Target, a cation transporter or one domain of it: MPYSTIHDLPEPVRHVLPEHAQEIFKAAFNSAYSEYGSESTAMRVAWAAVKKKYMKNTEGHWVIHTQPKK

Starting antibody Fv, heavy and light variable domains: VH: EVQLVESGGDLVKPGGSLKLSCAASGFTFSDYQMSWVRQTPDKRLEWVATILAVRGRTYYPDTVKGRFTISRDNAKNTLYLQMSSLKSEDTAMYYCTRIGSEGKYSTLAMDYWGQGTSVTVSS VL: NIMMTQSPSSLAVSAGEKVTMNCKSSQSLNDDEGVLKFLAWYQQKPGQSPKLLIYWGYIRHSGVPDRFTGSGSGTDFTLTISSVQTEDLAVYYCHQYLNDDSRTFGGGTKLEIK

This is the structural model for those sequences.
């Protein structure tokens, strides 16, 4: 797996994401990388997974947002 | 300690073939993406190939696509570059590089470079 | 294909002076969220292989002195050496790694010490 722990994530990602969002990023990146074998695709999938639960505030930090749940 | 040692550089005629090797040590070779980068006589750097750790997927620029093949043997900790249909513009110092650092993908930059092996394509 | 242009092509300064060199890309090197900047800087001293200095636009590689600072975003990036040392004599290359199939280098900036 590309990222074994959240401490292995790129430092700029770790700087802006809370730990739970970092776990989402890690799991989604690892899964997509294994499936597609593409860094750029895996990065896009990882951010998309984070955005399902988190939003970027005006300071560039990521916080939980409310959205309708099923 | 991470070490990358290239070999197999030679003088070859245009149209010829050559296989470069890179012996890796000091890290878990199978965990890392590896690349070849060449430096031409005018000191320009050109990326020529990458092989991923996962599935062995490969990437090439158009300048070498179809002529060069990157491969790896994880049991021997060795990276290869098979070059064919060589041209004079392929004359360069060829470097083996590791992509990554802590966490293997934390940088996606070339954090270790070998000393290079020289390839000259001339009549 | 992403073109990388470095300036100046060469410069000469005295030890202790501040040096700034620039790298411009034909496309933004930011990820979609503006968090990652897919730009690295390499140093190549005479007779040596390149060595990684800076990655993700501004993060110093292990062992790189504090006098080296990477900055910039989008298409415009800068490497600054705050107080040049004699051992900093080298060619400096910027390098973009935005996509899997394109990894291009700038033409280099040669730094000479008077």
């Amino acid at each position: 797996m590309p990222y074994s722990t959240i401490h292995d994530l790129p430092e700029p990602v770790r700087h802006v994401l809370p730990e739970h969002a970092q776990e989402i990023f890690k799991a989604a990146f690892n899964s997509a990388y294994s499936e597609y074998g593409s860094e750029s695709t895996a990065m896009r999938v990882a951010w998309a997974a984070v955005k399902k639960k988190y939003m970027k505030n005006t300071e560039g930090h990521w916080v939980i947002h409310t959205q309708p749940k099923k | 300690e991470v070490q990358l040692v290239e070999s197999g550089g030679d003088l070859v005629k245009p149209g010829g073939s050559l296989k470069l090797s890179c012996a890796a040590s000091g890290f878990t070779f199978s965990d890392y993406q590896m690349s070849w980068v060449r430096q031409t006589p005018d000191k320009r750097l050109e990326w020529v190939a990458t092989i991923l750790a996962v599935r062995g997927r490969t990437y090439y620029p158009d300048t070498v696509k179809g002529r060069f093949t990157i491969s790896r043997d994880n049991a021997k900790n060795t990276l290869y570059l098979q070059m064919s249909s060589l041209k004079s513009e392929d004359t360069a110092m060829y470097y083996c590089t590791r992509i990554g650092s802590e966490g293997k993908y934390s940088t996606l930059a070339m954090d270790y470079w070998g000393q290079g092996t020289s390839v000259t394509v001339s009549s | 294909n992403i073109m990388m242009t470095q300036s100046p092509s060469s410069l000469a300064v005295s030890a202790g002076e501040k040096v700034t060199m620039n790298c411009k890309s034909s496309q933004s090197l930011n990820d979609d969220e503006g968090v990652l900047k897919f730009l690295a800087w390499y140093q190549q001293k005479p007779g040596q292989s390149p060595k990684l200095l800076i990655y993700w636009g501004y993060i110093r590689h292990s062992g790189v002195p504090d006098r080296f600072t990477g900055s910039g975003s989008g298409t415009d990036f800068t490497l600054t050496i705050s107080s040049v040392q004699t051992e900093d004599l080298a060619v400096y290359y910027c390098h973009q790694y935005l996509n899997d199939d394109s990894r291009t280098f700038g033409g280099g900036t040669k730094l000479e010490i008077k």

The site has two main parts. Heavy-chain loops and light-chain CDR-L3 surround the target's Y33–S40 segment, including the acidic E39, while light-chain CDR-L1 covers a hydrophobic patch formed by target P12, V13, V16, M43 and W47. Residues are numbered sequentially along each chain, not by an antibody scheme. All structures and outcomes here are computed, and none is a laboratory measurement. Each variant is built on the reference, the best design up to that point, and compared with it.

The first variant carries heavy-chain L108I and light-chain D100L, and its predicted binding is far weaker than that of the reference. In the reference, both residues touch target E39, and the aspartate also hydrogen-bonds to target S38, S40 and the E39 backbone. Leucine cannot form those side-chain bonds, which may matter, but the variant has no reliable modelled pose to examine.

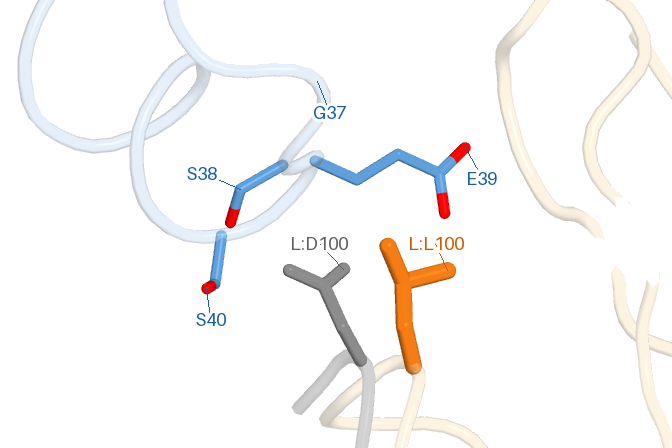
Light-chain D100L beside target G37–S40, with the old side chain gray, the new one orange and target residues blue. These views use one predicted model apiece and draw its polar contacts as dashes; only those that persist from model to model count as bonds in the text.

The sequence containing heavy-chain Y105V and S106K with light-chain I59V is predicted to bind more loosely. Heavy-chain Y105 lies against target P2, Y3 and Y33 and hydrogen-bonds to the latter two, whereas valine reaches only target D8. The new lysine picks up target P2 and Y3, and light-chain residue 59 moves from target E11 to P12. The small valine probably leaves the tyrosine's space underfilled.

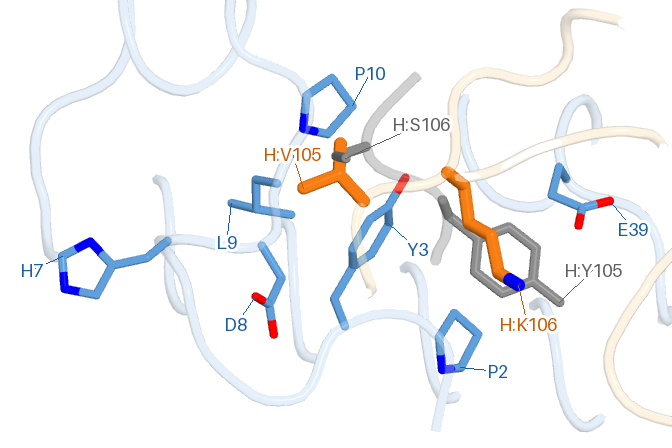
Heavy-chain Y105V and S106K near target P2, Y3 and D8.

Heavy-chain L52H with light-chain G34E stabilizes the modelled complex, and this variant becomes the reference. The CDR-H2 leucine only rests on target Y33 and G37. Histidine hydrogen-bonds to target Y33 and the G37 backbone and also touches E39, so a polar ring appears to suit this partly polar surface. The new glutamate merely grazes target K56, although its contribution cannot be separated.

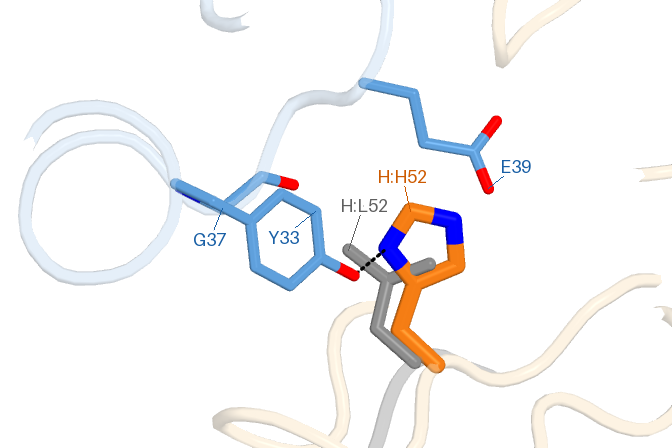
Heavy-chain L52H among target Y33, G37 and E39.

For heavy-chain H52M with light-chain L36I, the predicted binding outlook is strongly negative. Methionine cannot reproduce the histidine's hydrogen bonds, and isoleucine alters the shape of a side chain seated on target P10, P12, V13 and M43. No dependable pose emerges, so the cause remains open.

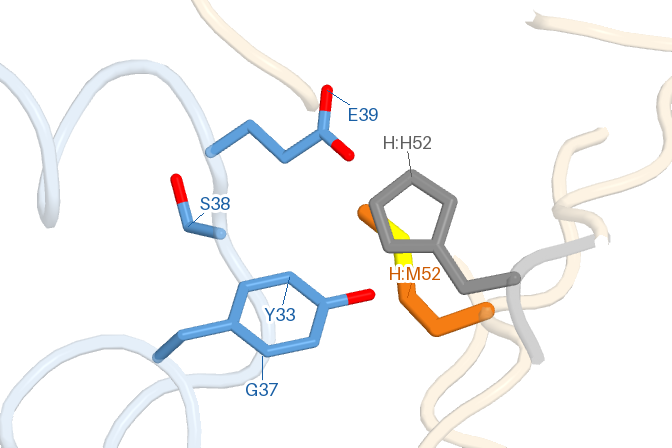
Heavy-chain H52M near target Y33 and G37–E39.

Under heavy-chain Q33T and E102T with light-chain K37N, the interface is expected to weaken. Heavy-chain T33 keeps the glutamine's hydrogen bond to target E39 and adds one to Y33, while heavy-chain T102 gains contact with target P2. Heavy-chain H52 lets go of target Y33, and light-chain residue 37 has no steady contact in either form. These contacts do not clearly explain the decline.

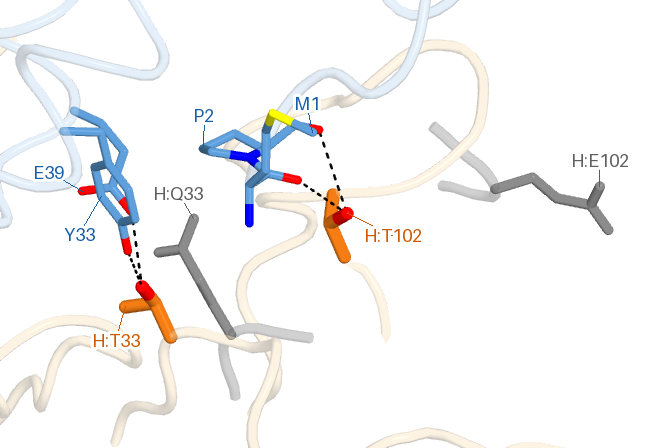
Heavy-chain Q33T and E102T with target M1, P2, Y33 and E39.

The variant with light-chain W56M and D100S has weaker predicted binding than the reference. The CDR-L2 tryptophan covers target P10 and P12, but methionine retains only P10. Serine removes a negative charge beside target E39 and hydrogen-bonds to it, which looks favorable. Losing the broad ring over the prolines may outweigh this, though neither change is tested alone.

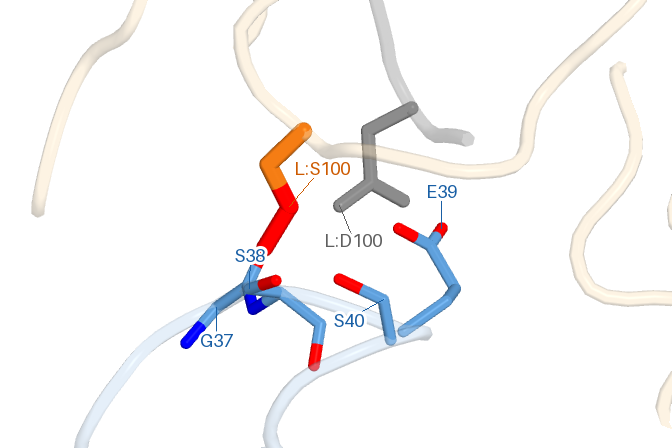
Light-chain D100S beside target G37–S40.

The sequence containing heavy-chain Y105F with light-chain D31G and L36F is predicted to bind far more loosely. Heavy-chain F105 loses the tyrosine's hydrogen bonds and settles against target Y3, P10, F29 and M43. Glycine removes the light-chain D31 hydrogen bond to target W47, while light-chain F36 keeps the leucine's partners. The lost polar contacts are a plausible cause.

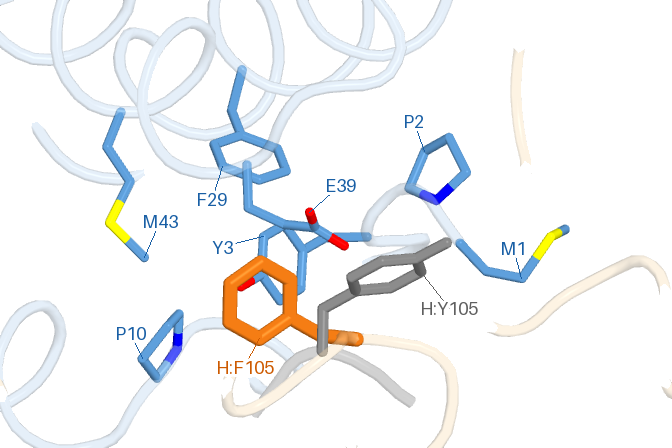
Heavy-chain Y105F among target Y3, P10, F29 and M43.

Light-chain D31R with L36S greatly destabilizes the modelled complex, leaving no credible pose. Arginine replaces the aspartate that accepts a hydrogen bond from target W47, and serine replaces the leucine on the hydrophobic patch. A small polar side chain is probably a poor cover for that patch, but either change could be responsible.

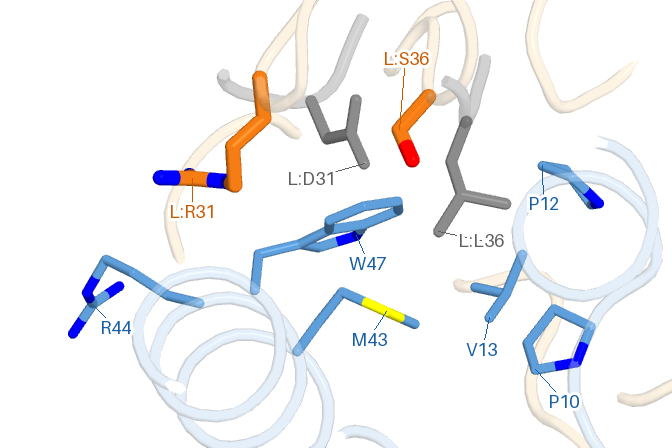
Light-chain L36S and D31R near target P12, V13, M43, R44 and W47.

For heavy-chain Y105M with light-chain N99E, the predicted outlook is roughly neutral, and the reference stays. Methionine loses the hydrogen bond to target Y33 but keeps the tyrosine's packing and its backbone bond to target Y3, while adding F29 and E39. The glutamate turns marginal contacts into a hydrogen bond with target S40 and a salt bridge with R44. The tyrosine hydroxyl may be dispensable, or gains and losses may cancel.

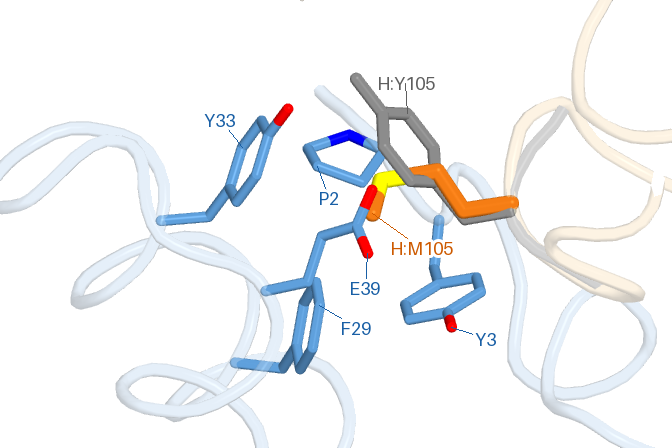
Heavy-chain Y105M among target P2, Y3, F29, Y33 and E39.

Under heavy-chain E102T and L108F, the interface is expected to strengthen, and both changes enter the reference. Within CDR-H3, L108 touches only target E39, whereas phenylalanine also reaches target P2, F29 and Y33. Threonine hydrogen-bonds to the target M1 backbone, where glutamate has no steady contact. The larger ring plausibly fills space beside the target's aromatic residues, although the pair is not separated.

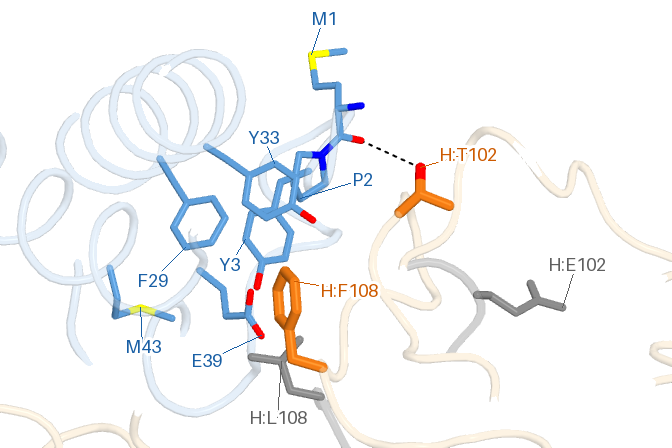
Heavy-chain L108F and E102T near target M1, P2, F29, Y33 and E39.

The variant with heavy-chain Q33T and V54K and light-chain L36F has stronger predicted binding and becomes the reference. Heavy-chain T33 gives up the glutamine's bond to target Y33 but both bonds to and presses against E39. Where valine touches target Y33 and S34, lysine hydrogen-bonds to the S34 backbone and extends along the acidic E35 and G37. Light-chain F36 adds target W47 to the leucine's contacts. Both Q33T and L36F also occur in earlier losing variants, so their effects may depend on the accompanying changes.

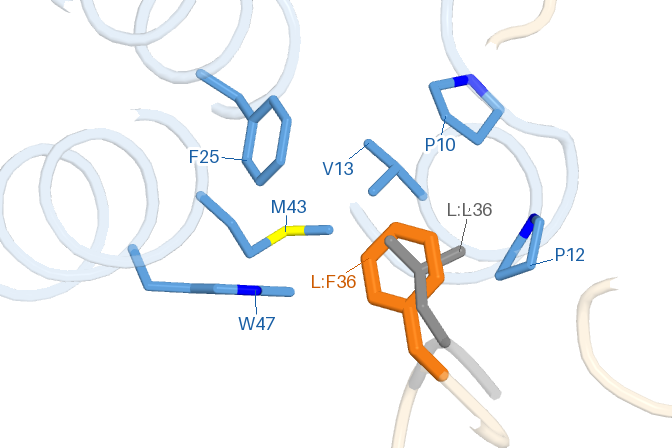
Light-chain L36F against target P10, P12, V13, M43 and W47.

The sequence containing heavy-chain D31T and K54R is predicted to bind about as tightly as the reference, and is not adopted. Heavy-chain residue 31 bonds to target Y33 through its backbone, which threonine preserves. Arginine keeps the lysine's charge and its bond to the target S34 backbone, though not its packing. Both positions appear to tolerate changes that retain these bonds.

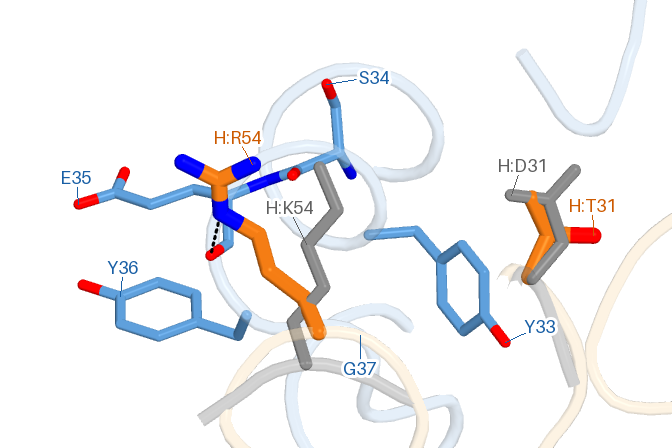
Heavy-chain K54R and D31T along target Y33–G37.

Heavy-chain T33E with S101D greatly destabilizes the modelled complex. In the reference, both small hydroxyl side chains touch target E39, with threonine hydrogen-bonding to it and serine to target Y33. The new glutamate bonds only to the target E39 backbone, and the aspartate hardly makes contact. Two added carboxylates beside an acidic residue probably cause repulsion.

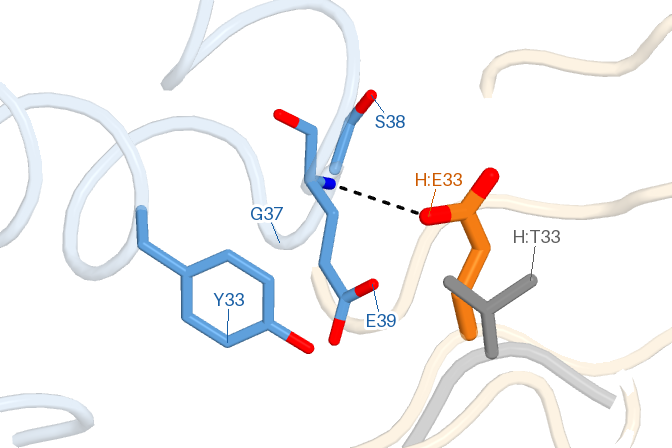
Heavy-chain T33E near target Y33 and G37–E39.

For heavy-chain S101K, K104L and Y105H, the predicted outlook is strongly negative. Lysine loses the serine's contacts with target Y33 and E39. Heavy-chain residues 104 and 105, both now on target D8 in the reference, move to target P2 and to Y3 and E39, respectively. The pose shifts, and heavy-chain T33 releases target E39. Since variants with either charge at heavy-chain position 101 fare poorly, serine's size and hydroxyl may be what fits there.

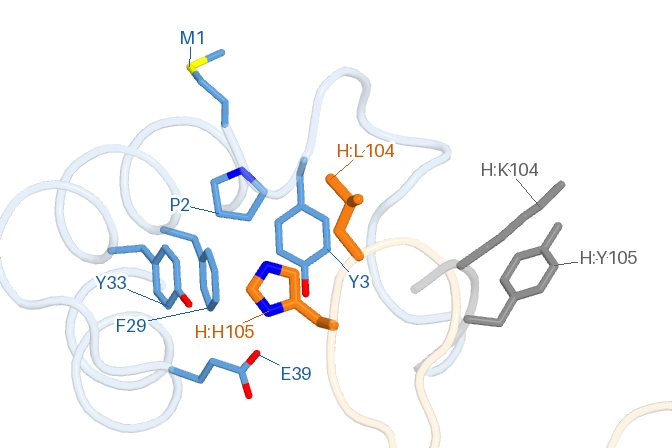
Heavy-chain Y105H and K104L near target P2, Y3 and E39, with the old binder overlaid on the new pose.

Under heavy-chain R55M and S106I with light-chain D100T, the interface is expected to become far weaker. Methionine forfeits the arginine's salt bridge to target E35, and isoleucine touches target P2 and Y3 without the serine's hydrogen bond to Y3. Threonine trades the aspartate's bond to target S40 for packing on S38. The pose shifts, plausibly because several polar anchors disappear together.

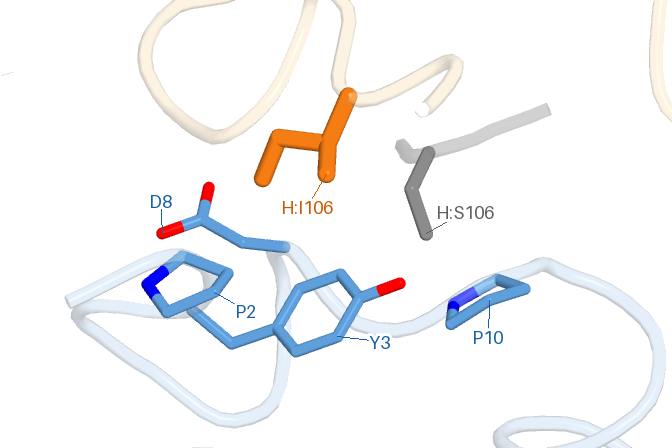
Heavy-chain S106I near target P2, Y3, D8 and P10.

The variant with heavy-chain Y32H and light-chain V35F has far weaker predicted binding than the reference. Heavy-chain residue 32 loses only a marginal contact with target Y33. Light-chain V35 sits among target P12, V16 and W47, whereas phenylalanine leaves P12 and reaches W62. Heavy-chain A53 also loses its hold on target G37. The ring may be too bulky for the valine's niche, though the change is not isolated.

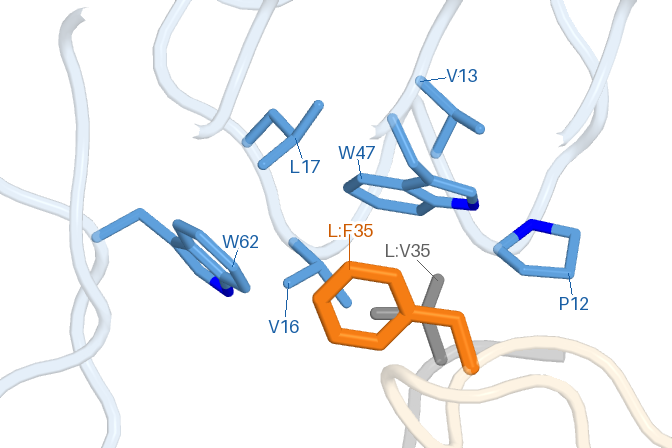
Light-chain V35F among target P12, V16, W47 and W62.

The best design overall carries heavy-chain Q33T, L52H, V54K, E102T and L108F with light-chain G34E and L36F. Its interface is confidently modelled, and its predicted binding is far stronger than that of the starting design.

Final sequence: VH: EVQLVESGGDLVKPGGSLKLSCAASGFTFSDYTMSWVRQTPDKRLEWVATIHAKRGRTYYPDTVKGRFTISRDNAKNTLYLQMSSLKSEDTAMYYCTRIGSTGKYSTFAMDYWGQGTSVTVSS VL: NIMMTQSPSSLAVSAGEKVTMNCKSSQSLNDDEEVFKFLAWYQQKPGQSPKLLIYWGYIRHSGVPDRFTGSGSGTDFTLTISSVQTEDLAVYYCHQYLNDDSRTFGGGTKLEIK

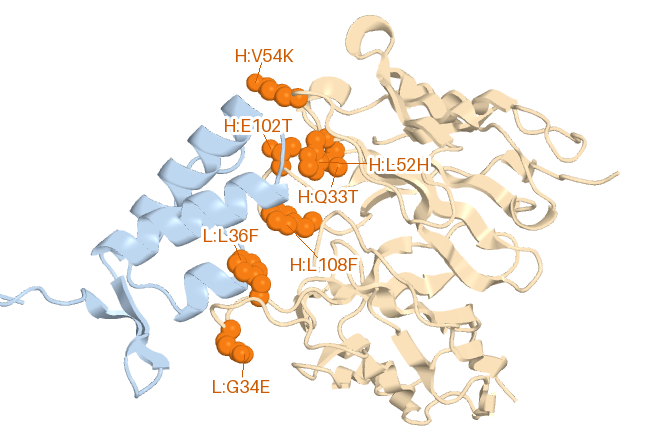
The whole final complex, with the target pale blue, the binder pale orange and side chains that differ from the start as orange spheres.

For the target's hydrophobic patch, the predictions favor a compact valine at light-chain 35, a large nonpolar residue at light-chain 36 and tryptophan at light-chain 56, with light-chain E33 pairing with target K51 at the edge. Around target Y33 and E39, they favor small hydroxyl residues at heavy-chain 33 and 101, histidine at 52 and phenylalanine at 108, with light-chain R103 supplying a countercharge. Basic residues at heavy-chain 54 and 55 suit target S34 and E35, while heavy-chain 104–106 hold target D8 and Y3.

The predictions disfavor added acids beside target E39, a small polar residue or misplaced bulk on the hydrophobic patch, and removal of polar anchors such as light-chain D31 and heavy-chain R55. Light-chain D100 is also best kept, despite its charge, since no variant replacing it improves. Every variant combines changes, so these preferences for individual positions remain inferences.